Q: The target is an LGFP repeat-containing protein from Cellulosimicrobium.

Target sequence: ACAQRFERGTLTYRPGTPTVYVIGALHTAWQKEGAESGAFGFPTGAERRSGSHTLQDFERGVLVFTPQATVLRLRTEIAQAWRTNQARLGFPLADEVRVGTDRSQRFERGSVVVRANGSVVISAP

Starting binder: MKIYKNAEAIVEDKNGNRVKSILYLEESKDKNGFPESRLFVLYKGKKHYLKRDQQSKLEKLDDGQLYFVFPFDNDILIIKAKIQ

Structure prediction before any mutation:
């Protein structure tokens, strides 16, 4: 696998996947997380528009560029839960927070909580 | 709108003619006012934007270096961006 950096973007290649680039606000946020060596790893798909949001999938999460020009982070289990429950939950409203030993993230119509033991609780209609 | 130079590129047309160019990043807004970024090359005085979902390959060229190779719409234009 490799990454080719330029001033405001990165081209990435992983064997068995298409070449993908990360640019713009998503690139800025991804770099702050340590880029391909960081919490999110390599991108696994091109950025995509979903309504007024722009999304990009990574090995260990999703970055979400909001219409308010902010980038929100969906990490690991929360990202997985969101991918399969996006219609119920809506878009994230804020980054996750720690609640005791739990990780919690609010969405437009609900929340996702990851317990210390790894169990994932989705609260949504 | 802001434009940045990002990488050396080669544009190859359907006849195999190669021209050196630059892969640019453009930061702007879409028709709805939302921020967006796009990559393009200049070729024969026109912008040619890379598609977001474009498949590409790694290819070793005659100079012994590796390139990302991006086929384009509308013709058989190929953008080869050098890997450093």
């Amino acid at each position: 696998a490799c990454a080719q950096r330029f001033e405001r973007g990165t081209l990435t290649y992983r064997p068995g996947t298409p070449t993908v680039y990360v640019i713009g606000a998503l690139h800025t946020a991804w770099q702050k997380e340590g880029a391909e060596s960081g919490a999110f790893g390599f991108p696994t798909g091109a950025e995509r528009r979903s309504g007024s949001h722009t999304l990009q999938d990574f090995e260990r999460g999703v970055l979400v560029f909001t219409p308010q020009a902010t980038v929100l982070r969906l990490r690991t289990e929360i990202a997985q839960a969101w991918r399969t429950n996006q219609a119920r939950l809506g878009f994230p409203l804020a980054d996750e927070v720690r609640v005791g030993t739990d990780r919690s993230q609010r969405f437009e119509r609900g929340s996702v909580v990851v317990r210390a033991n790894g169990s994932v609780v989705i609260s949504a209609p | 709108m802001k434009i940045y130079k990002n990488a050396e590129a080669i544009v190859e047309d359907k006849n195999g003619n190669r021209v050196k160019s630059i892969l640019y990043l453009e930061e702007s807004k879409d028709k709805n006012g939302f921020p967006e970024s796009r990559l393009f090359v200049l070729y024969k005085g026109k912008k040619h934007y890379l598609k977001r979902d474009q498949q590409s390959k790694l290819e070793k060229l005659d100079d012994g270096q590796l390139y990302f190779v991006f086929p384009f719409d509308n013709d058989i234009l190929i953008i080869k961006a050098k890997i450093q």

A: Every structure and outcome here is computed, with the modelled interface as the basis for judgment; nothing is measured.

Q: Consider p.Leu50Trp/p.Phe68Asn. Binder Leu50 grazes target Tyr21, and Phe68 lies against target Leu11, Thr12, Tyr13 and Thr19. Does this raise, lower or preserve predicted binding?

A: It lowers it, and the variant has no reliable placement on the target. A small polar asparagine probably cannot replace the broad ring, though the bulky tryptophan may share the blame.

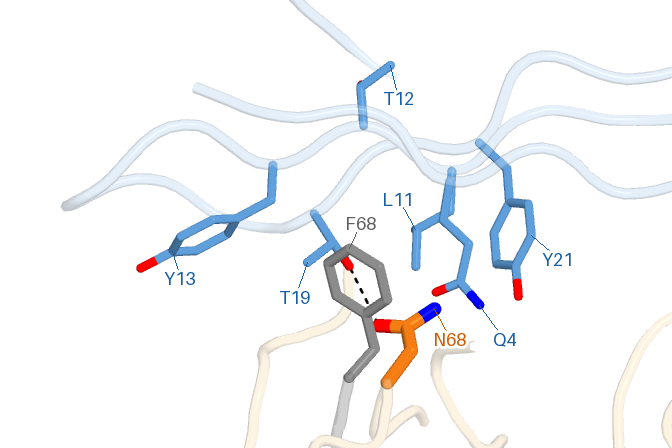
The p.Phe68Asn site with target Gln4, Leu11, Thr12, Tyr13, Thr19 and Tyr21; the old side chain is gray, the new one orange and the target blue. Each close-up shows one of several predicted models, with close polar atoms joined by dashes; the discussion ignores those that don't recur across predictions.

Q: Binder Gln55, in a loop, rests on target Pro18. Should I expect p.Gln55Val to leave binding intact, or change it?

A: Expect it to stay about intact. Valine only brushes target Pro18 and Thr19, so the glutamine's contact seems to matter little. The starting design remains the current lead.

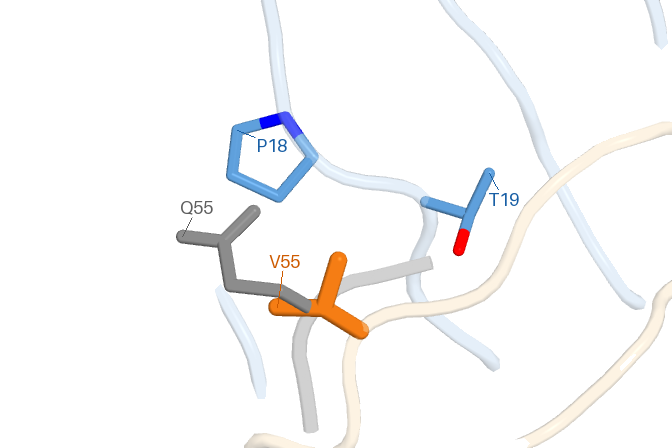
The p.Gln55Val site with target Pro18 and Thr19.

Q: Binder Asn6 touches target Phe6, while Ala81 has no steady partner. Does p.Asn6Gln/p.Ala81Gly bring stronger predicted binding than the current lead?

A: Yes, and it becomes the current lead. Gln6 keeps target Phe6, adds Arg8, and hydrogen-bonds to the backbone of Arg8 and Gly9. The binder's Gly81 backbone bonds to target Gln4, which binder Ile83 now also meets. Glutamine's reach and glycine's flexibility may both help, but their shares cannot be separated.

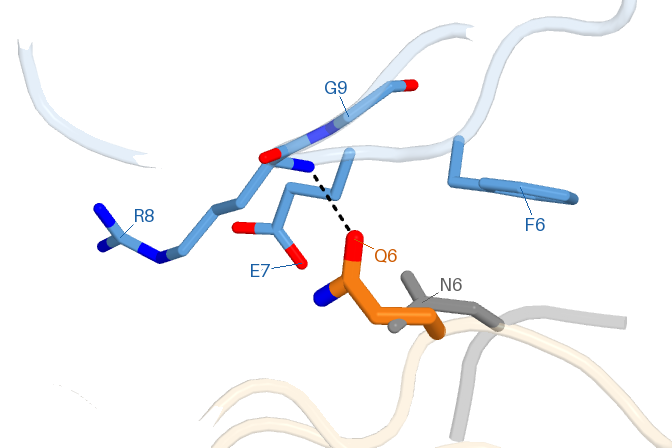
The p.Asn6Gln site with target Phe6, Glu7, Arg8 and Gly9.

Q: What happens to predicted binding with p.Gln6Arg, which replaces that glutamine and its bonds to the target's Arg8 and Gly9?

A: It likely falls sharply, and no trustworthy complex emerges. Arginine is longer and would put a positive charge beside target Arg8, where a neutral amide probably fits better.

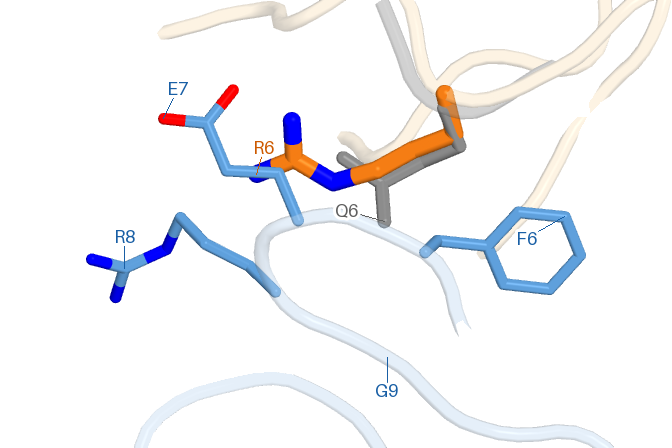
The p.Gln6Arg site with target Phe6, Glu7, Arg8 and Gly9.

Q: Binder Phe70, on a strand, sits against target Leu11. Is p.Phe70Leu a predicted improvement over the current lead?

A: Yes, an improvement, and it is carried forward. Leucine only skims target Leu11, so the contacts do not explain the gain.

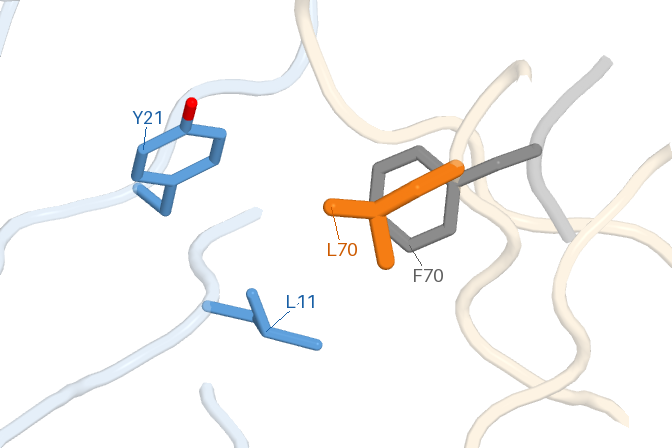
The p.Phe70Leu site with target Leu11 and Tyr21.

Q: Consider p.Leu25His, where the binder's leucine lies against target Arg8 and Ile23. Does modelled binding rise, fall or hold?

A: It falls. Histidine keeps target Arg8 but loses Ile23, and binder Pro35 loses both its backbone bond to target Arg49 and its contact with Pro67. A polar ring is probably a poorer partner for the nonpolar isoleucine.

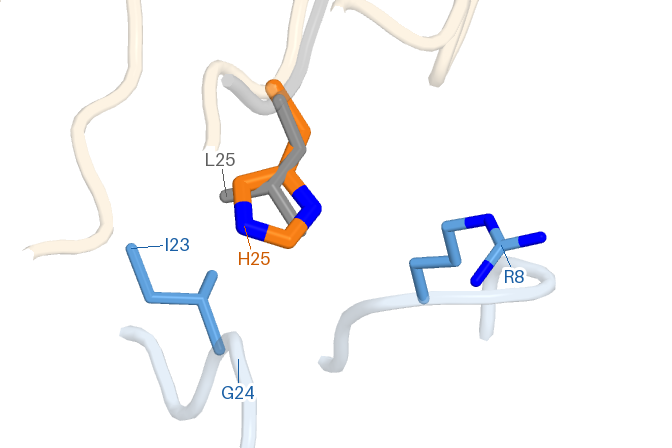
The p.Leu25His site with target Arg8, Ile23 and Gly24.

Q: Binder Leu58 touches target Cys2. Should I expect p.Leu58Tyr to change binding?

A: Yes, expect a change for the worse. Tyrosine meets target Tyr13 instead. Binder Pro35 again lets go of target Arg49 and Pro67, and binder Lys51 loses its backbone bond to target Tyr21. The larger ring may shift how the whole binder sits.

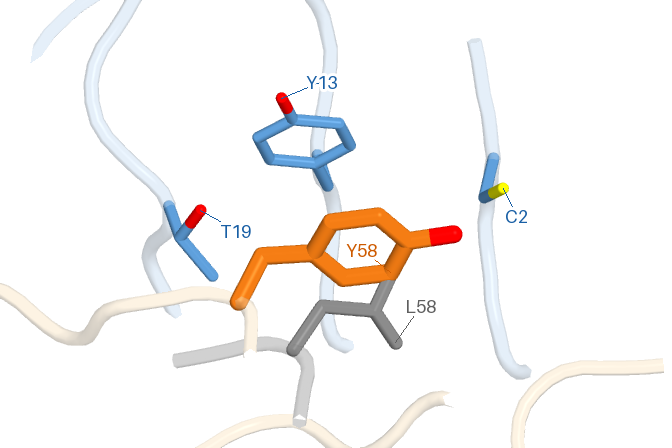
The p.Leu58Tyr site with target Cys2, Tyr13 and Thr19.

Q: Besides Lys51 with that bond to target Tyr21, the binder has Ile83 against target Cys2 and Gln4. Does p.Lys51Arg/p.Ile83Val strengthen predicted binding?

A: No, it roughly matches the current lead, which stays. Arg51 only grazes target Tyr21, while Val83 keeps both partners. These loop positions appear to tolerate this conservative pair.

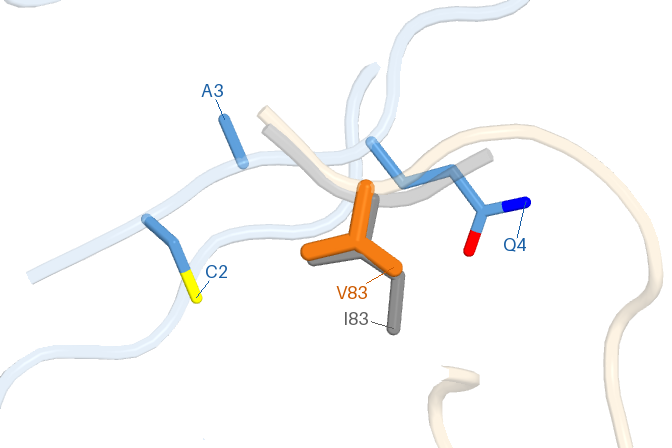
The p.Ile83Val site with target Cys2, Ala3 and Gln4.

Q: Binder Leu70 just skims target Leu11. What happens to modelled binding in the p.Leu70Tyr variant?

A: It likely rises greatly, and this becomes the current lead. Tyrosine lightly touches target Leu11 and Tyr21, and binder Ser56 gains a backbone hydrogen bond to target Thr19. Aromatic character alone cannot be the reason, since phenylalanine fares worse than leucine. The hydroxyl may help seat the binder, but such faint contacts leave the size of the gain unexplained.

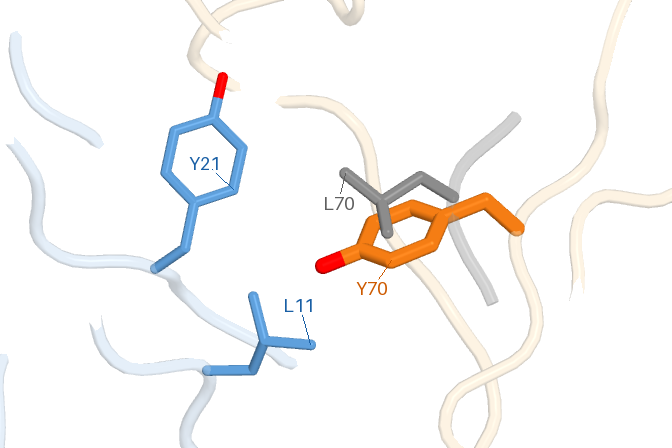
The p.Leu70Tyr site with target Leu11 and Tyr21.

Q: Binder Glu36 brushes target Arg49, and Phe68 covers target Gln4, Leu11, Thr12, Tyr13 and Thr19. Is p.Glu36Ile/p.Phe68His a predicted improvement?

A: No, a large step backward. Ile36 has no steady partner, and His68 keeps only target Gln4 and Tyr13. Some contacts form elsewhere, but the bonds from binder Gln6 to target Gly9 and from binder Pro35 to target Arg49 disappear. The smaller polar ring is a plausible cause, as is the lost negative charge.

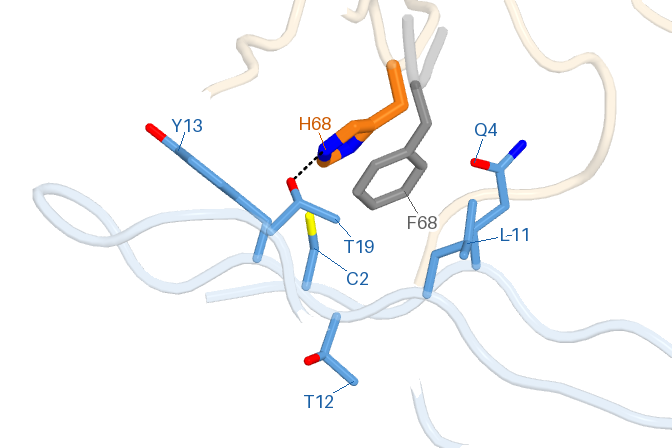
The p.Phe68His site with target Cys2, Gln4, Leu11, Thr12, Tyr13 and Thr19.

Q: Consider p.Asp30His. The binder's aspartate forms a salt bridge with target Arg49. Does this raise, lower or preserve predicted binding?

A: It lowers it greatly. Histidine hardly reaches target Arg49, and binder Pro35 loses its hold on target Arg49 and Pro67. The charge pair probably helps anchor this region.

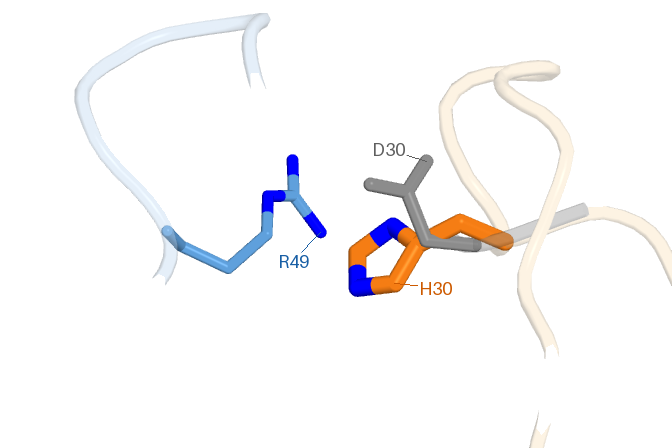
The p.Asp30His site with target Arg49.

Q: Should I expect p.Asp30Glu/p.Leu50Val to leave binding intact? It alters the same bridging residue and the binder leucine that grazes target Tyr21.

A: Expect it to become much worse. Glu30 still bridges to target Arg49, and Val50 gains a backbone bond to target Tyr21. However, binder Phe34 and Pro35 both leave target Pro67, and Pro35 loses its bond to Arg49. Keeping the charge is not enough here: the longer acid may distort the fit, or the valine may be responsible.

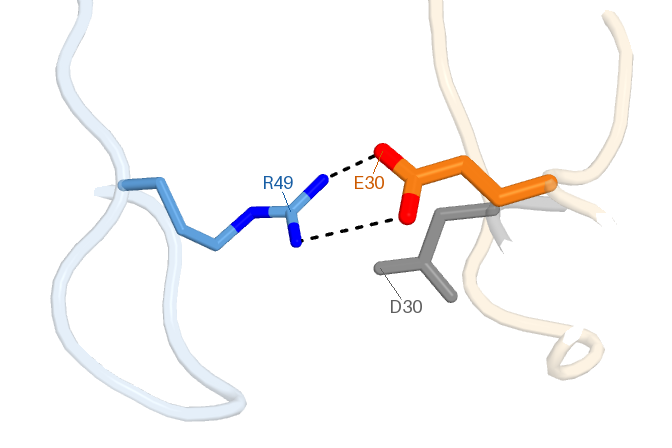
The p.Asp30Glu site with target Arg49.

Q: Binder Ile79, on a strand, nestles against target Phe6 and Leu11. Does p.Ile79Leu give stronger predicted binding?

A: No, it weakens greatly. Leucine retains target Leu11 but misses Phe6. The two side chains are the same size, so isoleucine's branching near the backbone probably matters.

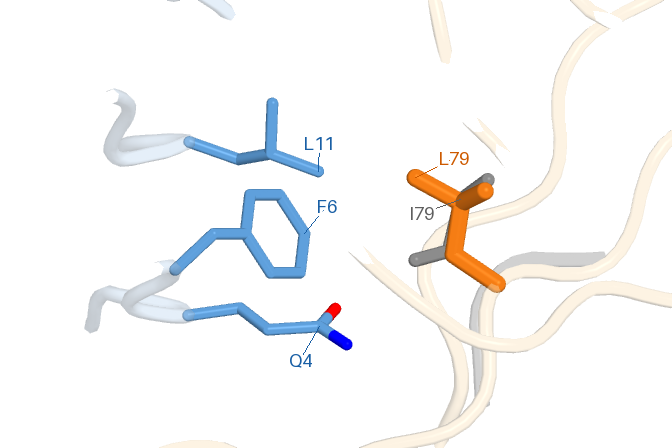
The p.Ile79Leu site with target Gln4, Phe6 and Leu11.

Q: Binder Ser37 sits against target Ile23. What happens to modelled binding with p.Ser37Tyr?

A: It likely drops steeply, and the binder cannot be placed with confidence. There is probably no room for a large ring where serine already meets the target.

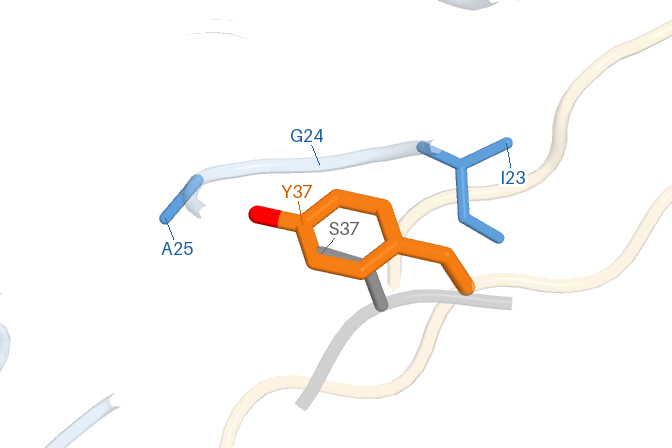
The p.Ser37Tyr site with target Ile23, Gly24 and Ala25.

Q: Returning to the binder isoleucine against target Phe6 and Leu11, is p.Ile79Lys a predicted improvement?

A: No, it is far worse. Lysine makes no lasting contact, binder Gln6 loses its bond to target Gly9, and binder Pro35 leaves target Pro67 and Ala69. Together with the leucine result, this suggests the patch needs a nonpolar side chain of a particular shape.

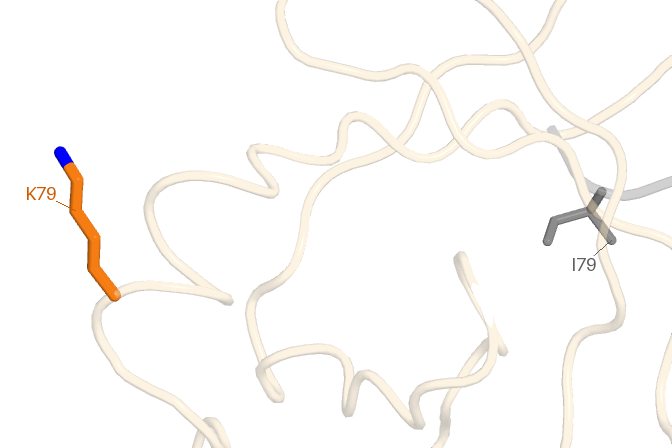
The p.Ile79Lys site, with the old binder laid onto the new pose and no target residue close enough to draw.

Q: Consider p.Tyr4Trp, where the binder's tyrosine lies along target Arg8. Does predicted binding rise, fall or hold?

A: It falls a long way. Tryptophan still meets target Arg8, and binder Tyr70 settles against target Tyr21, but binder Leu23 loses target Phe6 and binder Leu58 loses target Cys2. The wider ring may nudge the binder out of position.

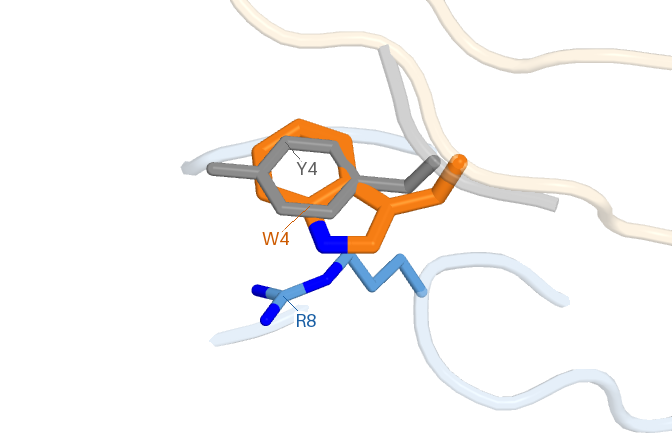
The p.Tyr4Trp site with target Arg8.

Q: Which design comes out best?

A: The one carrying p.Asn6Gln/p.Phe70Tyr/p.Ala81Gly. It is predicted to bind far better than the starting design, with a confidently modelled interface.

Final binder: MKIYKQAEAIVEDKNGNRVKSILYLEESKDKNGFPESRLFVLYKGKKHYLKRDQQSKLEKLDDGQLYFVYPFDNDILIIKGKIQ

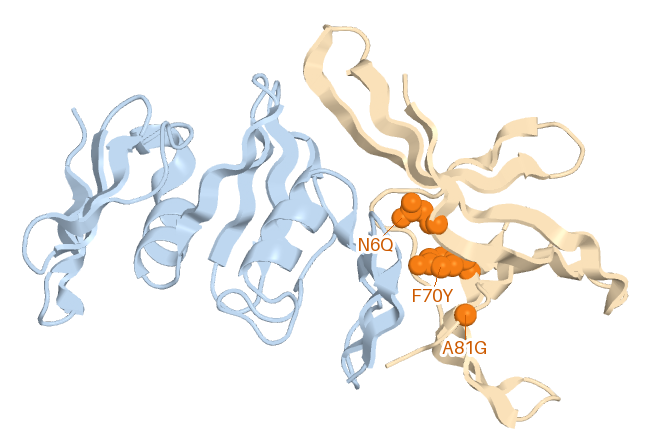
The whole final complex, with the target pale blue, the binder pale orange and the side chains that differ from the start as orange spheres.

Q: What does this target want from a binder?

A: The predictions favor closely fitted nonpolar side chains: binder Ile79 against target Phe6 and Leu11, Leu25 against target Arg8 and Ile23, and Leu58 near target Cys2 and Tyr13. Binder Phe68 spans the target's Leu11 to Tyr13 stretch and appears worth keeping, though it is never changed alone. Tyrosine is the preferred ring at binder positions 4 and 70.

They also favor a neutral glutamine at binder position 6, reaching the target's Arg8 and Gly9 backbone and accompanied by Gly81. Binder Asp30 should pair with target Arg49, with binder Pro35 seated beside target Arg49 and Pro67, contacts that many poorer variants lose. Loop positions 51, 55 and 83 look more forgiving.

The predictions argue against extra bulk at binder positions 4, 37 and 58, positive charge at 6 or 79, histidine at 25 or 30, and assuming that leucine can stand in for Ile79.